Variants of a helical minibinder against a bacterial Knr4/Smi1-like domain-containing protein

The binder covers a mostly helical surface on a bacterial Knr4/Smi1-like domain-containing protein, where a hydrophobic patch lies beside exposed backbone groups and polar side chains. All structures and binding effects described here are inferred by computation, not observed in experiments.

Target sequence: MSEYQCYEFAALERPLSAKELAELREISTRADISPTRFWNEYQWGDLKADPAKLLERYFDAHLYFANWGTRRLMLRLPRARFEPKMLAPYFPRSHAARLVTATGHLVLDLSSEEEDFDYVESPGSLSTLGQLRAELLRGDLRPAYLAWLLAVQNDEVDDASREPPVPEGLSQLTAAQDAMVEFLRIDIDLLGAAATGSKPEADDGPQLRQWVAELPAKETTAWLNRAVEQPDLALGNELLRAFRAMRQTKASLPIRSVAELRAQADALRAAREQAAVARARKAKAAAEAARQRHLSKLANDVDGAWTRLATLVAESRYDEALRVAIELRDLAARDGEDANFSTRFEAFRKIHMRRRGFFDRWKRAARST

Starting binder, 78 residues: MTLKEQVLASLKAGFTIIIELDSIIDDLVASGDDDHGENGEERFRRRQRRLDEVAERKEATRASLADNPAMLQEIDAS

Structure prediction before any mutation:
Amino acid sequence: MSEYQCYEFAALERPLSAKELAELREISTRADISPTRFWNEYQWGDLKADPAKLLERYFDAHLYFANWGTRRLMLRLPRARFEPKMLAPYFPRSHAARLVTATGHLVLDLSSEEEDFDYVESPGSLSTLGQLRAELLRGDLRPAYLAWLLAVQNDEVDDASREPPVPEGLSQLTAAQDAMVEFLRIDIDLLGAAATGSKPEADDGPQLRQWVAELPAKETTAWLNRAVEQPDLALGNELLRAFRAMRQTKASLPIRSVAELRAQADALRAAREQAAVARARKAKAAAEAARQRHLSKLANDVDGAWTRLATLVAESRYDEALRVAIELRDLAARDGEDANFSTRFEAFRKIHMRRRGFFDRWKRAARST
Amino acid sequence: MTLKEQVLASLKAGFTIIIELDSIIDDLVASGDDDHGENGEERFRRRQRRLDEVAERKEATRASLADNPAMLQEIDAS
Repeated sequence: MSEYQCYEFAALERPLSAKELAELREISTRADISPTRFWNEYQWGDLKADPAKLLERYFDAHLYFANWGTRRLMLRLPRARFEPKMLAPYFPRSHAARLVTATGHLVLDLSSEEEDFDYVESPGSLSTLGQLRAELLRGDLRPAYLAWLLAVQNDEVDDASREPPVPEGLSQLTAAQDAMVEFLRIDIDLLGAAATGSKPEADDGPQLRQWVAELPAKETTAWLNRAVEQPDLALGNELLRAFRAMRQTKASLPIRSVAELRAQADALRAAREQAAVARARKAKAAAEAARQRHLSKLANDVDGAWTRLATLVAESRYDEALRVAIELRDLAARDGEDANFSTRFEAFRKIHMRRRGFFDRWKRAARST
Repeated sequence: MTLKEQVLASLKAGFTIIIELDSIIDDLVASGDDDHGENGEERFRRRQRRLDEVAERKEATRASLADNPAMLQEIDAS
């Protein structure tokens, strides 16, 4: 397979200006560039710009795929509308899962490296993965927890380390979160183990309405004053974020070590592998039972099956004829009548000896069994 | 039920409406990223009209809340 890589960038907060589009066109004459997207692929050559600098200047999300095993996802979050300390517990020092802090923004910089060659062009796109940014901004911390799992599976977190706060709903990820797991190749057994410490995400609507209804007068007035003083504030998203933070604090005990999490993942992997072996054995047994039932039906009219074989050969339907002949041979082998089959087959051969198309197929099939 | 309690309950109803409207806005923004195909311009215009409608409802709700800090202060002062 030829080497292949691609770069995708998305402008999610605002469309790019005509000046910005012209600047991007100077970087690449071949790229697919629109007010919201930059995409280019290479089988030979490379992007002539630093992806991190492009993200910082023009875009809010970046995706990189290389079929030699490198994948990268970067999400740019504004500091004005996002508290970086909410993310810090999920980003210990790690090469695979980095939180980059700048003056006006944060970048989640997530990488997956494997040596396996991919036969597909790209397993993901920002049309789906870009939703992770909106989820984080609304206070859904599952993408940050998934990034932490990436660091754990790359052996970049000490086994004695404590698990960060476990968000609700790890057993039922959003479509964007499922895509993140697939794109970054997050270990499903590690995720399954993590999910045992995660409460199911209930429908937020009733609980959120109750939480709002129960707000003390002081807090209600504080929210109102903030909304009046900051008319551009996304008040609904900030209220939702506060509700989720309160719920997360209640849910966070007890905290597992990484060693405990790995042990649970190993047990899940063993169980999953044993179940796969059992399913394969059951499927093989069912296929063998179905084959034996078919042979038993054939045994009820062996003479009819030989007549069908002769008819199919006379009509030059050699693939169908080969199937019947193999079935008659297999029946004879099952019932200990190989000599009888050989005798009847030789008589059949003498009658149909001019049908070389059938006997060439038979010779070939008999060698491969 | 006091006037202050009625005003606070009305504020909380307004918060609930704004949460729902922000969610609708987020969903509409997300759906616009996928408007490729034969009728893409038509879907884009419909999406923009719906965004404008929701933004108008949100601003109307926000505006109805804007006088309440002064009203609560007057209630407390009397």

The binder's first helix supplies most of the starting interface. Its Leu8, Leu11, Phe15, Ile18 and Ile19 form a nonpolar stripe facing a patch that includes target Val212, Trp223, Leu224, Leu235 and Leu239. Binder Lys12 and Asp22 hydrogen-bond to the target's backbone, and binder Asp26 forms a salt bridge with target Arg138. From the second helix, Pro69 touches target Leu224. Each trial changes the best design so far and is compared with it.

Trial 1. The predicted effect of T16D/I19N is a large decrease in binding. In the starting design, binder Thr16 rests against target Arg209, and binder Ile19 sits among target Leu208, Gly236 and Leu239. The variant cannot be placed reliably on the target, so its contacts are unknown. Burying a polar asparagine between leucines is probably costly, although the charge at position 16 may also contribute. Neither change is kept.

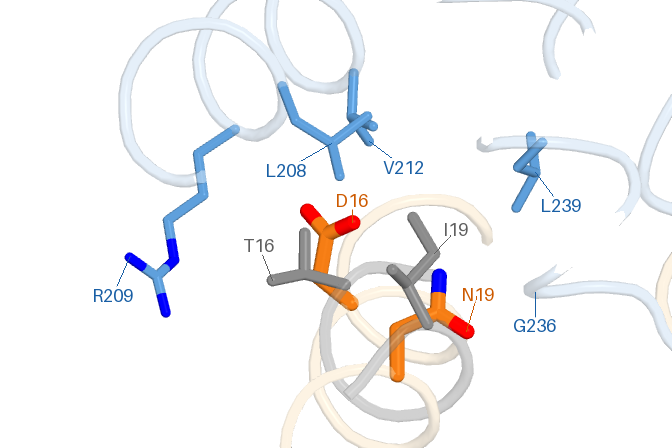
T16D/I19N laid onto the earlier design's pose near target Leu208, Arg209 and Leu239, with old side chains in gray, new ones in orange and target residues in blue. Only one of the repeated predictions is pictured each time, with dashes for its possible hydrogen bonds; the text counts only contacts that most of the models share.

Trial 2. In terms of predicted binding, L11V/K12G/D22G is a large step backward. Binder Leu11 originally lies against target Thr220 and Leu224. Binder Lys12 hydrogen-bonds to the backbone of target Ala213 and Leu215, and binder Asp22 to that of target Gly236 and Asn237. The variant has no dependable pose. Glycine removes both polar side chains and tends to destabilize helices, a plausible explanation, though no single change is isolated. The starting design stays.

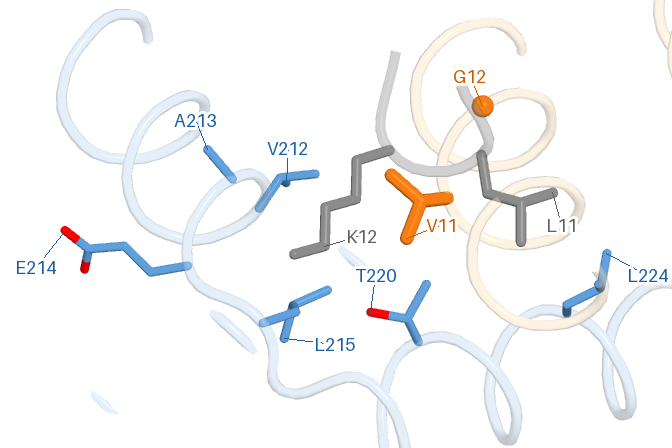
L11V and K12G laid onto the earlier design's pose, beside target Ala213, Leu215, Thr220 and Leu224.

Trial 3. The computed verdict on L8F/L11E/D34E is greatly reduced binding. Beforehand, binder Leu8 contacts target Ala217 and Thr220, while binder Asp34 only grazes target Ser127. Again the variant's placement is uncertain. A carboxylate at position 11 seems poorly suited to facing target Leu224, but the bulkier ring at position 8 could also interfere. The changes are dropped.

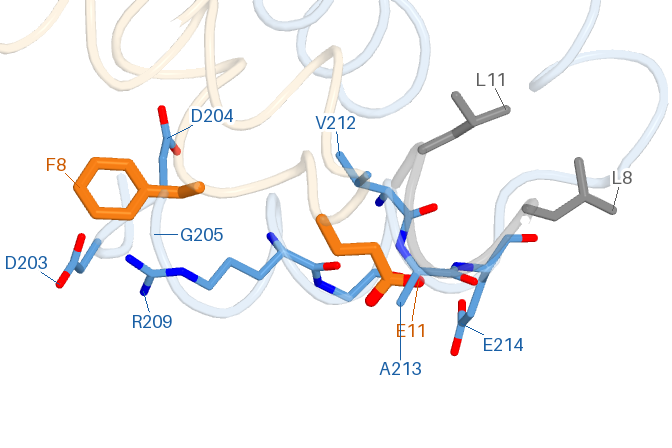
L8F and L11E laid onto the earlier design's pose, with target residues including Arg209, Val212, Ala213 and Glu214.

Trial 4. On this prediction, F15M/D34N would make binding weaker. Binder Phe15 sits in the middle of the hydrophobic patch, touching target Val212, Thr220, Trp223, Leu235 and Leu239. Methionine loses Thr220 and Leu235 from that set, suggesting that a flexible chain fills the site less well than a broad ring. Binder Asn34, like the aspartate, hardly reaches target Ser127. New hydrogen bonds from binder Gly32 and Asp33 do not rescue the variant, which is set aside.

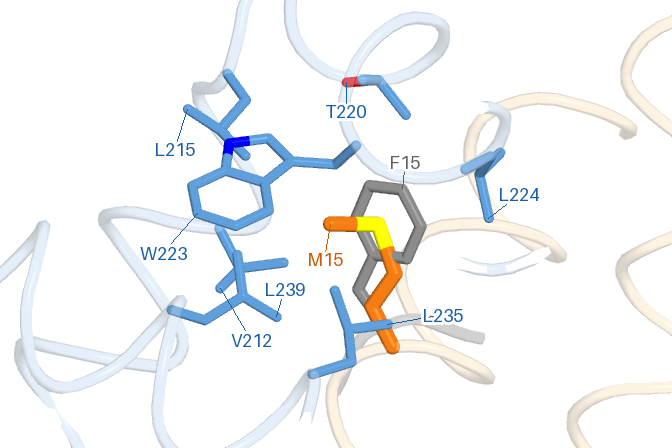
F15M among target Val212, Thr220, Trp223, Leu235 and Leu239.

Trial 5. Against the best design so far, T16L is predicted to give a better binder. Leucine keeps the threonine's contact with target Arg209 and adds target Val212, while binder Phe44 gains a contact with target Pro15. The longer nonpolar side chain probably suits both the valine and the aliphatic stem of the arginine, widening the binder's stripe. T16L is carried forward.

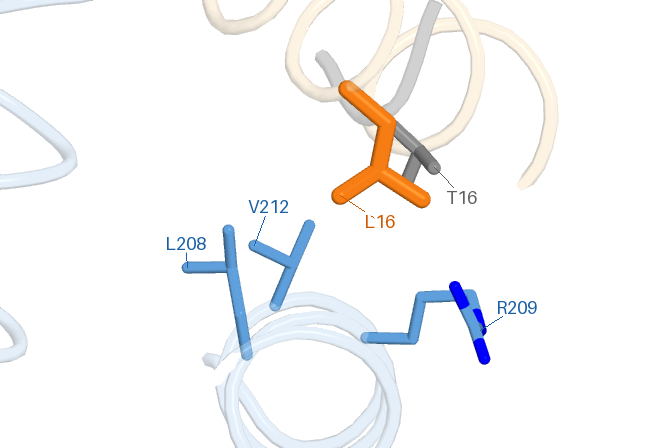
T16L beside target Leu208, Arg209 and Val212.

Trial 6. The binder with F15M is a weaker predicted hit than the best design so far. Methionine retains target Trp223 and Leu239 but again gives up Thr220 and Leu235, and a new contact between binder Leu65 and target Leu224 does not compensate. With the change isolated, the loss can be assigned to position 15, supporting the reading of trial 4. Binder Phe15 stays.

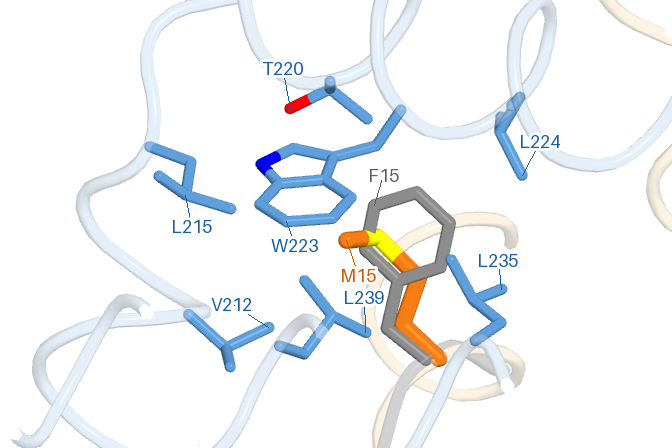
F15M with target Thr220, Trp223, Leu224, Leu235 and Leu239.

Trial 7. The predicted effect of D33Q/L65T is a decrease in binding. Binder Asp33 only brushes target Thr36 and Arg37, whereas glutamine settles against target Leu12 and Ser127. Position 65, on the second helix, is in marginal contact with target Leu224 before and after. The contacts do not explain the loss, though threonine may support the helix less well than leucine. Neither change is kept.

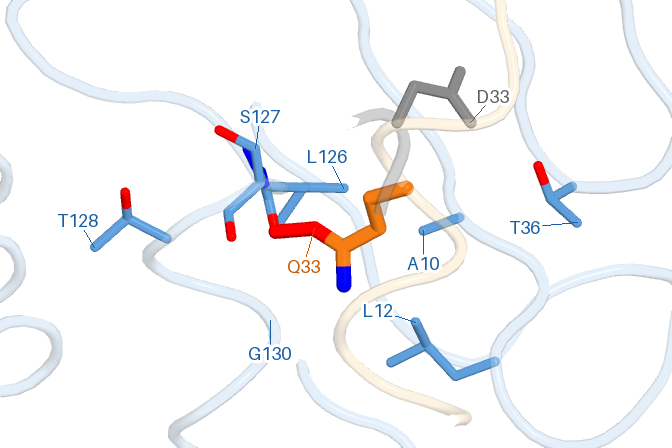
D33Q near target Leu12, Thr36 and Ser127.

Trial 8. In terms of predicted binding, P69S is neither a clear gain nor a clear loss. Serine largely gives up the proline's contact with target Leu224, but binder Phe15 and Leu65 now reach that leucine. Binder Phe15 also gains target Leu215, while binder Lys12 loses target Thr220. These shifts may roughly cancel, and the change is not carried forward.

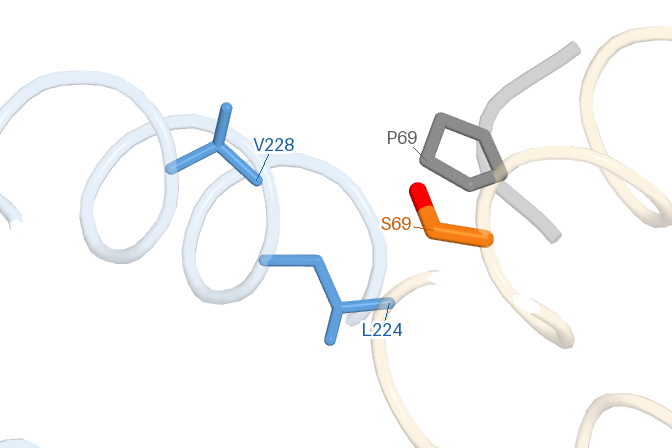
P69S beside target Leu224 and Val228.

Trial 9. The computed verdict on A30Y is essentially unchanged binding. Binder Ala30, late in the first helix, touches target Gln131. Tyrosine spreads across target Leu12, Arg133, Ala134 and Leu137, hydrogen-bonding to that arginine and, through its backbone, to target Gln131. The added contacts bring no evident benefit, perhaps because stripping water from this partly polar surface offsets them. Alanine is retained.

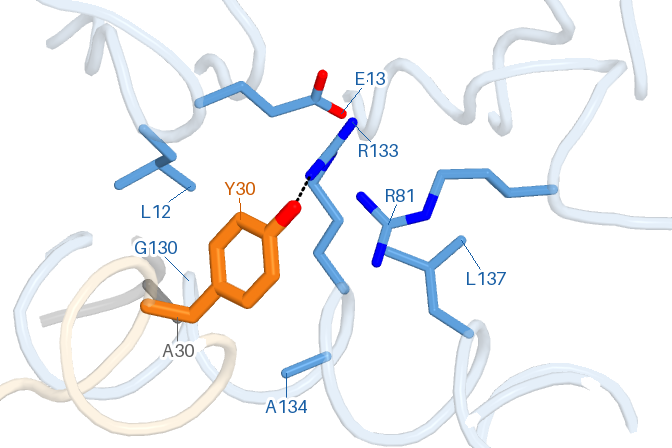
A30Y with target Leu12, Arg133, Ala134 and Leu137.

Trial 10. On this prediction, I25R/G32A/D33V would make binding stronger. Binder Ile25 and Gly32 have no consistent target contact, and Asp33 has only marginal ones. The new Arg25 forms a salt bridge with target Glu13, although it also approaches the like-charged target Arg81. Binder Ala32 rests on target Thr36 and makes a backbone hydrogen bond to it. Binder Val33 fits against target Ala10, Arg37 and Leu126, and binder Asp34 gains a hydrogen bond to target Ser127. Together the changes appear to anchor the far end of the first helix, though their separate contributions are unknown. All three are carried forward.

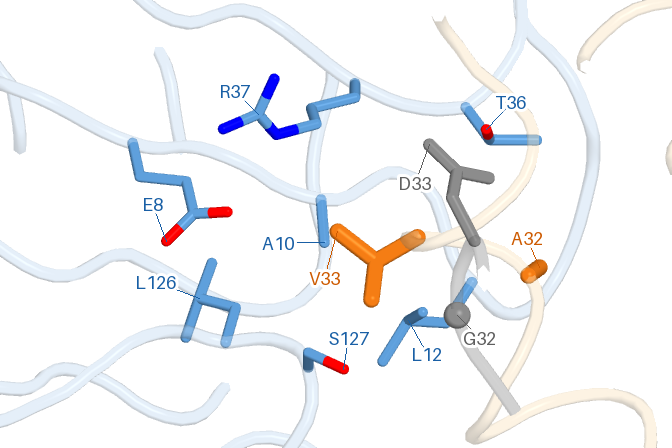
G32A and D33V, with the old binder laid onto the new pose, near target Ala10, Thr36, Arg37 and Leu126.

Trial 11. Against the best design so far, P69L is predicted to yield a better binder. In the design from trial 10, binder Pro69 no longer contacts the target consistently. Leucine reaches target Leu224, and binder Phe15 gains contacts with target Val212 and Leu224. Since serine brings no gain in trial 8, nonpolar reach probably matters more than simply removing proline, although the backgrounds differ. P69L is kept.

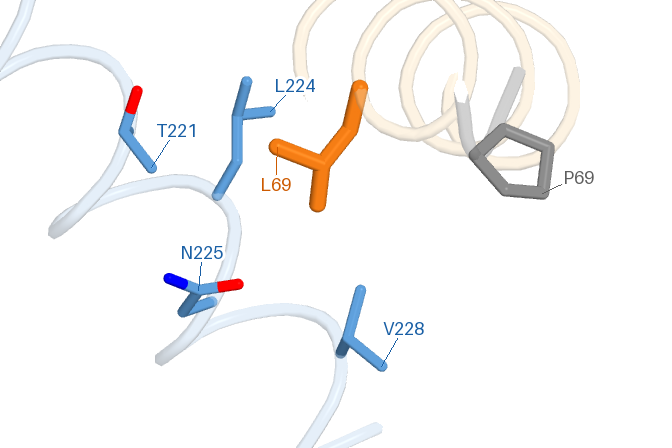
P69L, with the old binder laid onto the new pose, near target Leu224, Asn225 and Val228.

Trial 12. The binder with I19Y is expected to be a weaker hit than the best design so far. Tyrosine keeps the isoleucine's contacts with target Leu208 and Gly236 but exchanges target Leu239 for Leu240. Binder Lys12 regains target Thr220, yet binder Phe15 loses target Leu215 and binder Asp22 loses its hydrogen bond to the backbone of target Asn237. The ring may be too large for this site, disturbing neighbours along the helix. Isoleucine stays.

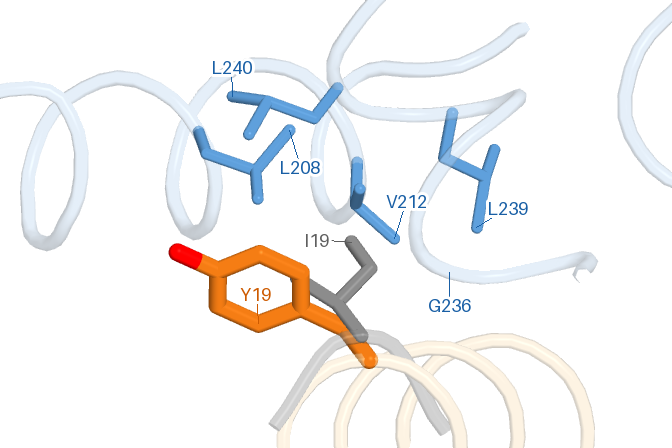
I19Y among target Leu208, Gly236, Leu239 and Leu240.

Trial 13. The predicted effect of L11A/I18M is an increase in binding. Binder Ala11 keeps target Leu224 and loses target Thr220, while binder Met18 touches target Leu235, as the isoleucine does. The new contacts lie elsewhere: binder Asp22 lies against target Asn237, binder Arg62 hydrogen-bonds to the backbone of target Val228, and binder Asn68 meets target Leu224. A smaller residue at position 11 may let the second helix settle closer, but neither change is tested alone. The tolerance of alanine also suggests that the glycines, more than the shortening to valine, account for trial 2. Both changes are kept.

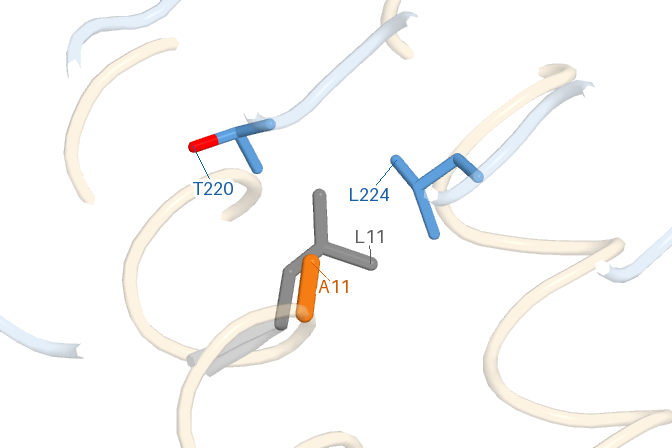
L11A beside target Thr220 and Leu224.

The best design overall carries L11A/T16L/I18M/I25R/G32A/D33V/P69L. It is predicted to bind far better than the starting design, and its interface is modelled with confidence.

Final sequence: MTLKEQVLASAKAGFLIMIELDSIRDDLVASAVDDHGENGEERFRRRQRRLDEVAERKEATRASLADNLAMLQEIDAS

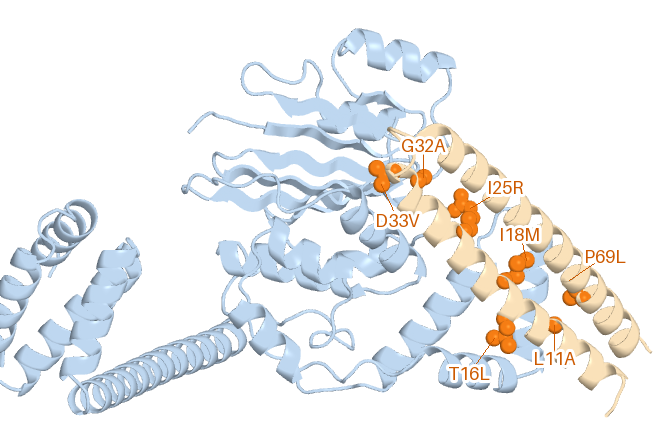
The whole final complex, with the target in pale blue, the binder in pale orange and side chains that differ from the start as orange spheres.

The predictions favor a closely fitted hydrophobic core on the binder's first helix: aromatic Phe15 against target Trp223 and its neighbours, Leu16 against target Arg209 and Val212, and aliphatic Ile19 between target Leu208 and Leu239. Binder Ala11 and Met18 are favored as a pair. On either side of this core, binder Lys12 and Asp22 hydrogen-bond to the target's backbone and appear worth preserving. Beyond it, the predictions favor binder Arg25, Ala32 and Val33 as a set, offering a positive charge to target Glu13 and small nonpolar groups to the surface around target Thr36 and Ala10. They also favor a leucine at binder position 69 to cover target Leu224.

They disfavor methionine at binder position 15 and tyrosine at position 19. The poorest predictions come from combinations that put polar or charged groups into the nonpolar stripe or replace the flanking hydrogen-bonding residues with glycine. Extra contacts alone, as with tyrosine at position 30, do not ensure stronger predicted binding.